A minibinder against glutathione transferase

The target was a glutathione transferase, from an enzyme family known for attaching glutathione to reactive compounds.

Target sequence, possibly a single domain: MLIVHHLQRSQSERIVWLCEELGIPYELRTYQRDAKTLLAPPELQQLHPTQAAPVIQDGTTTLAESGAIVEYILTKYGKGKLTVPPTADNYADYLYFLHFANGYFQPALVGYSTVLRSGISRDDPSARFARRNFEQALRVLDDRLAKHTWLAGEEFTAADVMNVFTLTTARLFFPYRLAGYEGILGYLQRVSQREAYQTAMAKGDPGLIPLIHGDNPRPIRL

Starting binder, 65 residues: MKKFTKEERYDLMYDLLNESEDEFVDDEHMALYKVVMGEPLTDYEKKLYKRLEKEFEEWLEKKFG

Structure prediction before any mutation:
Amino acid sequence: MLIVHHLQRSQSERIVWLCEELGIPYELRTYQRDAKTLLAPPELQQLHPTQAAPVIQDGTTTLAESGAIVEYILTKYGKGKLTVPPTADNYADYLYFLHFANGYFQPALVGYSTVLRSGISRDDPSARFARRNFEQALRVLDDRLAKHTWLAGEEFTAADVMNVFTLTTARLFFPYRLAGYEGILGYLQRVSQREAYQTAMAKGDPGLIPLIHGDNPRPIRL
Amino acid sequence: MKKFTKEERYDLMYDLLNESEDEFVDDEHMALYKVVMGEPLTDYEKKLYKRLEKEFEEWLEKKFG
């Protein structure tokens, strides 16, 4: 039995969503953040040395790192769904966007948000560099999604599952606006209409209204 | 002019920022966030927040005046 350890309001929503898109059986174990610190509870932290979500358990296997977990589940249980075969014309695009989420997009967001939170002037060289990198990530996504229905092309894949968190729920902790990114905004509307996405968010994050619009979110209330 | 509670004023300031086309909007949002959470502001953020407060009073008058 695949056990998915989900910290509410976190990137582990990717794993819940993946399981729902694949239609595979899994046991969902949810954890709430501490209301003051926003940290995961000790019960989740004990599961892996990184003390972070997501974590899965599958028999004797315990695995962390959302990208690794996604590839593990796709390979072992996915039966070819949500992937692109190496022979397809869009295989390289699929790989690029599958790895873009954790490799470029999320680090660029965290870097920019860290600079913003430091309170230095936007004209400071570090602030300008971080903002440029983050805006580049958004432009890459926006240009792609102006031309294609999904990140890997015309079919929904795990590349989408990896990137949507950083465009939505991550904004509760790393606020930014999507105003003006019409390719991304249209994409988020398409994502929001997927039954598996709706089910995953309702199961994993009850009471959260998905942040599929361009507005900056209010401070998180737990 | 209608009077708002402190929390209502913060909510309306978020509405202002979401309408804003100002290039400083992300920095203004962070300053407002810190004020709401009771965190100290840097000198840069204090200047931005004072500007935001002035814009907010003008915006309120247009919306509800």

The site was rich in arginine and drew on three parts of the target: a helix and loop from Y112 to R122, a loop around R177, and the C-terminal tail from D215 onward. The starting binder laid helix 1 against the tail and helix 3 against target G119 to R122, while helix 2 reached both sides of the site. Nothing was measured in a lab, and every structure and outcome here was computed.

Step 1. Bearing the Y44K change, the binder was predicted to bind less strongly than the starting design. Y44, in binder helix 3, had rested against target I120 and S121 and hydrogen-bonded to the backbone of R122. The lysine variant could not be placed reliably, so its contacts were unknown. Losing the ring and bringing a positive charge near an arginine could both have hurt. The starting design remained the running best.

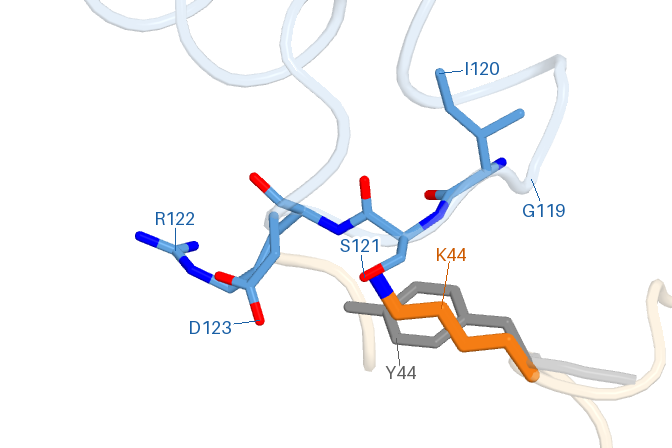
Y44K laid onto the earlier design's pose, with the old side chain in gray, the new one in orange and target G119 to D123 in blue. Only one of the repeated predictions is pictured each time, with dashes for its possible hydrogen bonds; the text counts only contacts that most of the models share.

Step 2. V25E raised the predicted affinity. In the loop after binder helix 1, valine had leaned on target R177, whereas glutamate lay along R122 and formed a salt bridge with R131. An acid probably suited these basic surroundings better. Neighboring contacts also shifted: binder E21 replaced S20 in a backbone hydrogen bond to target R177, though it came near the like-charged D215. Binder E23 and F24 let go of target R122, and binder E28 paired with it. V25E was carried forward.

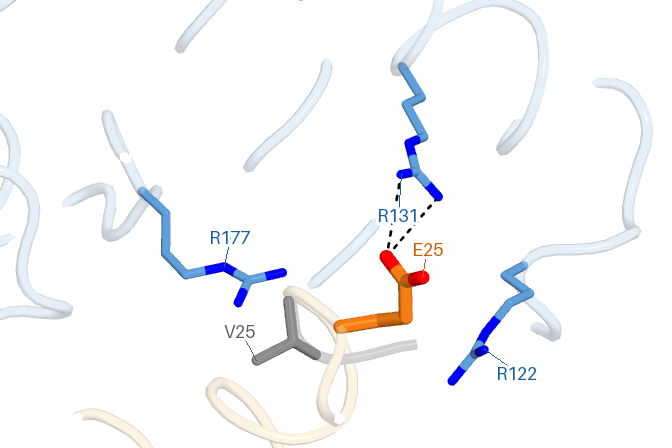
V25E with target R122, R131 and R177.

Step 3. The binder with D11E was a comparable hit to the running best in the prediction. Either acid at this helix 1 position formed a salt bridge with target R218, so the extra length left the chemistry much the same. Binder Y14 and V36 picked up target L222, and binder M37 met target R221, without evident benefit. The change was not kept.

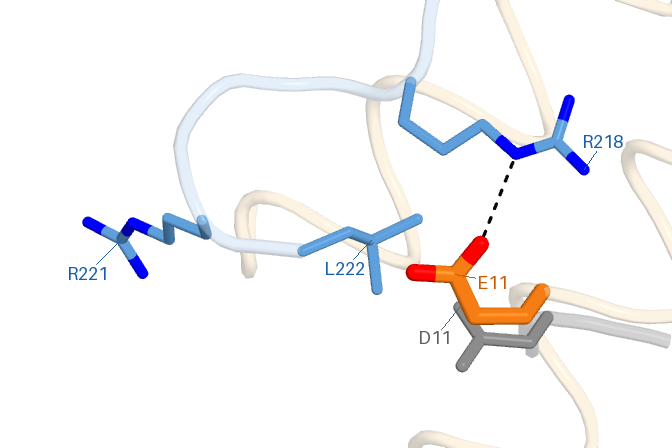
D11E with target R218, R221 and L222.

Step 4. The N18M variant was expected to be just as able to bind. In helix 1, asparagine had touched target D215 and hydrogen-bonded to the backbone of N216. Methionine kept only the D215 contact, which suggested that the bond was worth little here or that the larger side chain made up for it. N18 stayed.

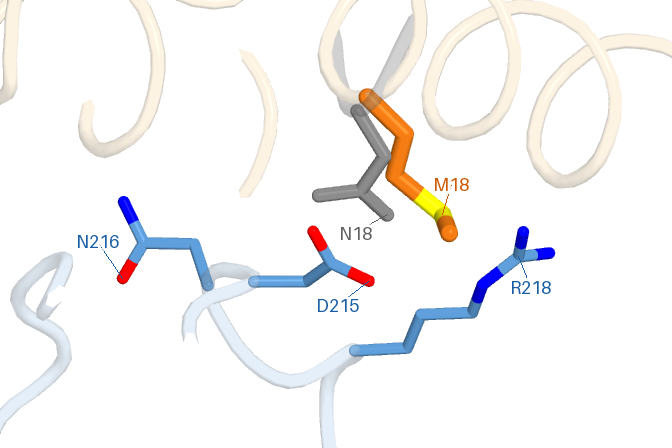
N18M with target D215, N216 and R218.

Step 5. With Y14W, the binder's computed binding strength was about unchanged. The helix 1 tyrosine had lain against target R218 and P219. Tryptophan covered N216 through P219 and hydrogen-bonded to the backbones of N216 and P217. The contacts did not explain why this wider footprint brought no gain, and Y14 was retained.

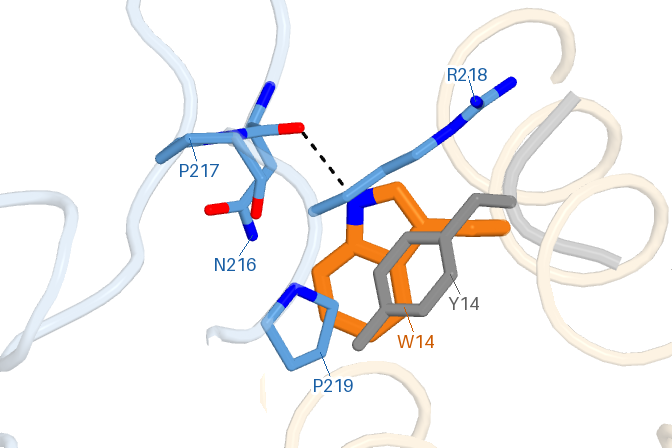
Y14W with target N216 to P219.

Step 6. Per the model, D11N and H29Q together boosted affinity. At binder position 11, a neutral hydrogen bond to target R218 replaced the salt bridge. In helix 2, glutamine preserved the histidine's contact and hydrogen bond with target N216 and also reached P175. Binder Y10 and Y14 settled against target L222, and binder N18 gained a hydrogen bond to target N216, while binder E28 lost its salt bridge. A better fit along the tail may have been the cause, but neither change could be credited alone. Both were carried forward.

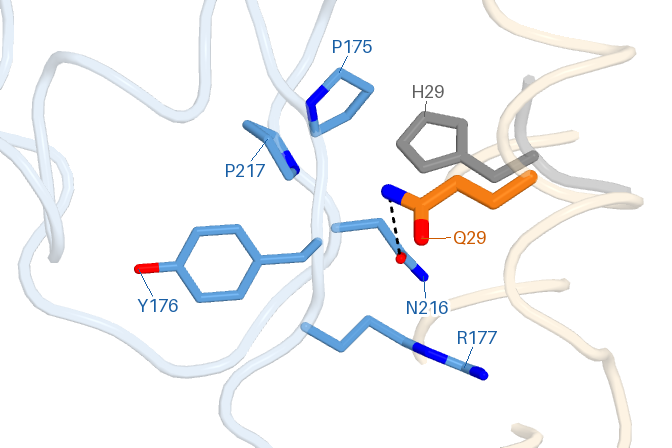
H29Q with target P175, Y176, R177, N216 and P217.

Step 7. The binder with D27E was a weaker predicted hit than the running best. This helix 2 acid kept its salt bridge to target R122 and, being longer, also touched L116. Binder E28 regained its bridge to R122, but binder M37 lost a contact with the target's tail. Accommodating the longer acid may have nudged the helix out of its preferred position. D27 stayed.

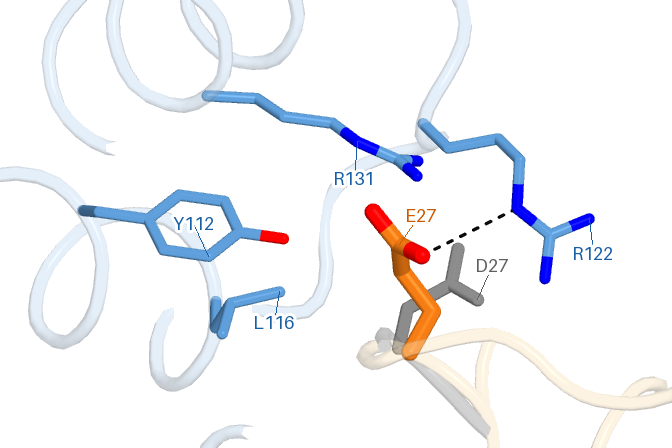
D27E with target Y112, L116, R122 and R131.

Step 8. The variant with D26Y and Y33L, both in helix 2, was modelled as binding about equally well. Tyrosine at 26 gave up a hydrogen bond to target Y112, but removed a negative charge near E135 and added contact with R131 and F134. Leucine at 33 still met target P175 and P219 but lost the hydrogen bond to the L172 backbone. The binder loop also lost backbone bonds to target R177. Gains and losses may have cancelled, and neither change was kept.

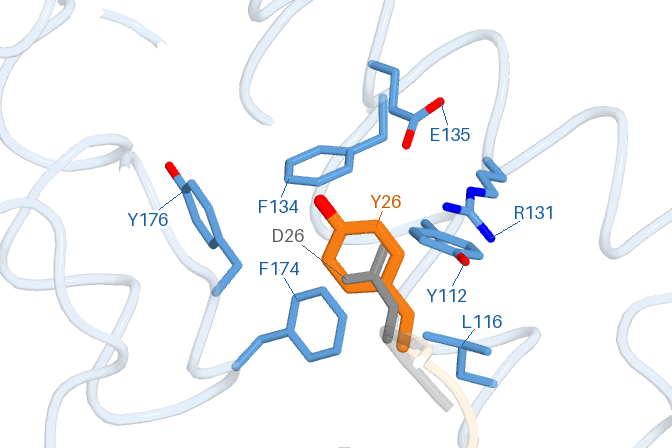
D26Y with target residues including Y112, L116, R131, F134 and E135.

Step 9. Bearing N11D and Y44E, the binder was predicted to bind far less strongly. The restored aspartate formed salt bridges with target R218 and R221. Glutamate at 44, however, only grazed target G119 and S121, without the tyrosine's packing or its bond to the R122 backbone. Binder Y10, Y14 and V36 all came away from target L222. Step 1 made the missing tyrosine a likely contributor, though this pair could not separate the effects. Both changes were dropped.

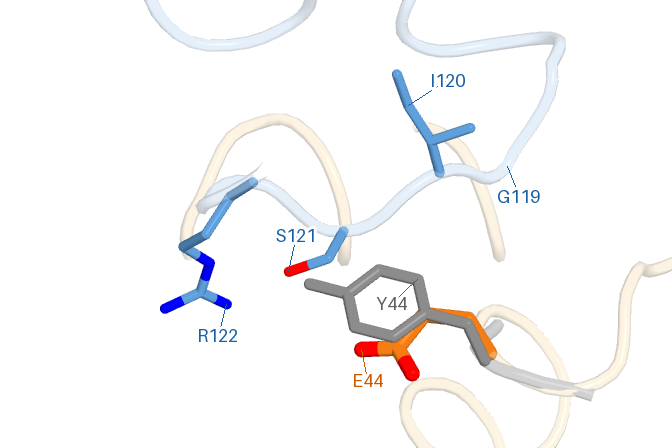
Y44E with target G119 to R122.

Step 10. E7L left the computed affinity about where it was. The helix 1 glutamate had scarcely reached target L222, while leucine made proper contact with it. Two leucines are chemically well matched, but this contact at the very end of the tail apparently added little. E7 was retained.

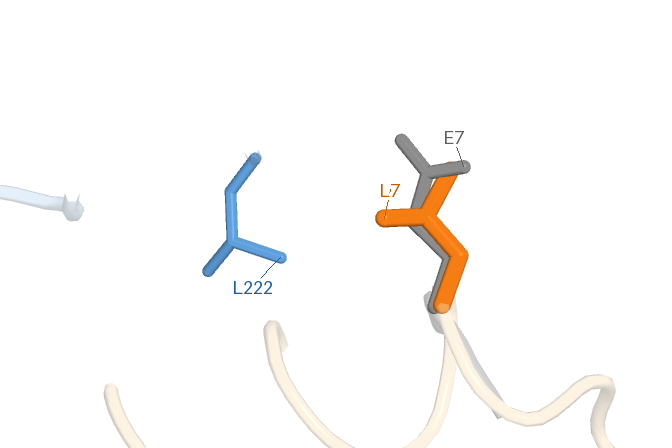
E7L with target L222.

Step 11. The binder with Y10M was predicted to be on a par with the running best. Methionine sat against target L222 as the helix 1 tyrosine had, and no other contacts changed. The position seemed to accept a flexible nonpolar chain as readily as a ring. Y10 stayed.

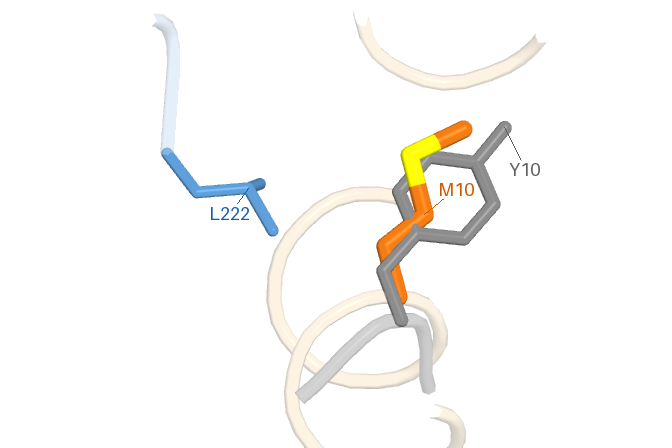
Y10M with target L222.

Step 12. The E45Q variant was expected to be better able to bind. In helix 3, glutamate had simply rested on target G119. Glutamine held that contact and added hydrogen bonds to the backbones of L116 and R117. An amide can donate to the carbonyls exposed at the end of a helix, which a charged carboxylate cannot, and this probably explained the gain. Binder D26 also acquired contact with target Y176 and a bond to the R177 backbone. E45Q was carried forward.

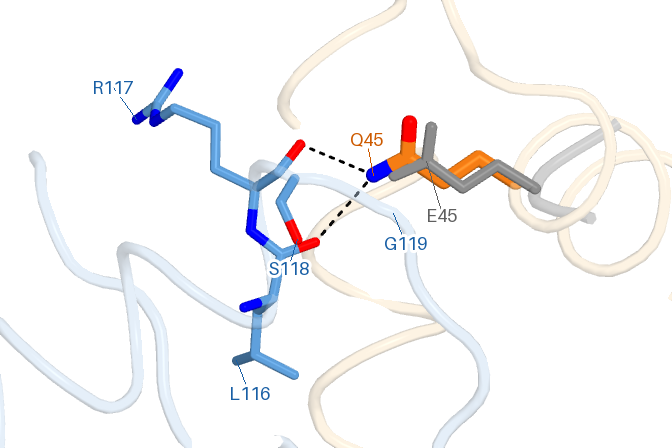
E45Q with target L116 to G119.

Step 13. Carrying Y44E alone, the binder bound less strongly in the prediction. Tyrosine had spanned target G119 to S121 and hydrogen-bonded to both the backbone and side chain of R122. Glutamate touched only S121 and formed no salt bridge with the arginine, and binder Y10 and Y14 lost target L222. Since both lysine and glutamate had fared poorly here, the tyrosine's shape and hydrogen bonding probably mattered more than charge. Y44 was retained.

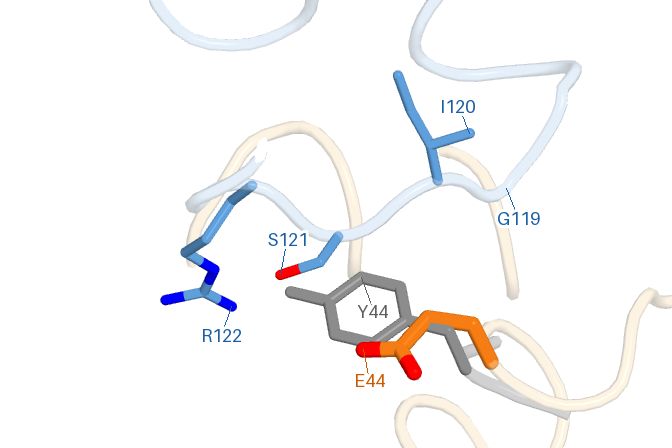
Y44E with target G119, I120, S121 and R122.

Step 14. Per the model, Y14W with D15Y lowered affinity sharply. Tryptophan made the same contacts as in step 5, but lacked the one that tyrosine now had with target L222. Next to it in helix 1, D15 had formed a salt bridge with target R218, whereas Y15 found no lasting partner. Binder N11 and N18 each lost a hydrogen bond to the tail as well. Because Y14W had been neutral alone, the lost salt bridge was the likelier cause, although that test used an earlier design. Neither change was kept.

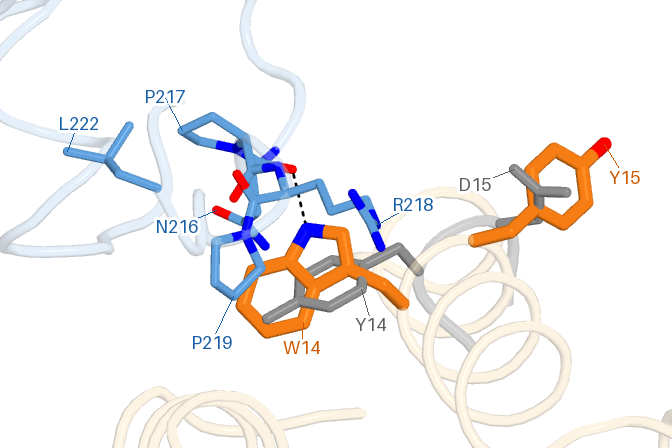
Y14W and D15Y with target N216 to P219 and L222.

Step 15. The binder with E28W was computed to be a weaker hit than the running best. At this helix 2 position, both side chains only brushed target R122, so direct contacts did not explain the result. Elsewhere, binder Y14, N18 and D26 lost their packing against target P217, N216 and Y176, respectively. Removing an acid near such a basic surface may also have mattered. E28 stayed.

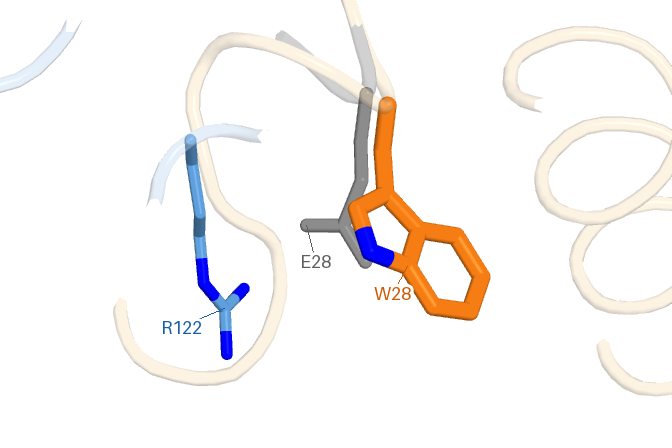
E28W with target R122.

Step 16. The N18R variant was predicted to be less able to bind. Asparagine had by now come to touch target D215 and N216, bonding to both the backbone and side chain of N216. Arginine exchanged the N216 contacts for a salt bridge with D215, and binder Y10 and Y14 lost target L222. Methionine had been tolerated in step 4, so arginine's charge or reach may have disturbed the fit, or the N216 bonds may have grown more important since then. The change was dropped.

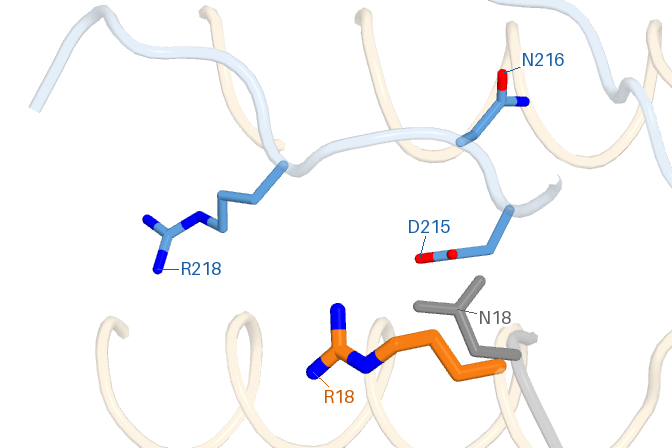
N18R with target D215, N216 and R218.

The best design overall came from step 12 and carried D11N, V25E, H29Q and E45Q. It was predicted to bind far better than the starting design, and its interface was modelled with confidence.

Final sequence: MKKFTKEERYNLMYDLLNESEDEFEDDEQMALYKVVMGEPLTDYQKKLYKRLEKEFEEWLEKKFG

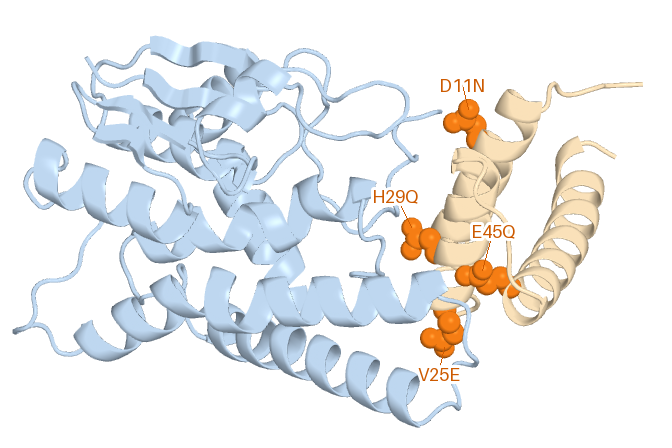
The final complex, with the target in pale blue, the binder in pale orange and the side chains that differ from the start as orange spheres.

The predictions favored acids placed where they could pair with the target's arginines. Binder E25, facing target R131, was the clearest case, alongside binder D15 at target R218 and the short binder D27 at target R122. Elsewhere they favored neutral amides: binder Q45 for the backbone of target L116 and R117, and binder N11 and Q29, supported as a pair, for target R218 and N216. Tyrosine was preferred at binder position 44, lying along target G119 to R122. Binder M30, Y33, V36 and M37 supplied nonpolar packing, though none was tested alone.

The changes to avoid, by the same predictions, were a charged residue at binder position 44, a longer acid at 27, tryptophan at 28, arginine at 18 and probably the loss of the acid at 15. Several weaker variants also lost contact between binder helix 1 and target L222, yet adding contact with that residue did not reliably help. Overall, the predictions favored matching each polar side chain to its partner over enlarging the contact surface.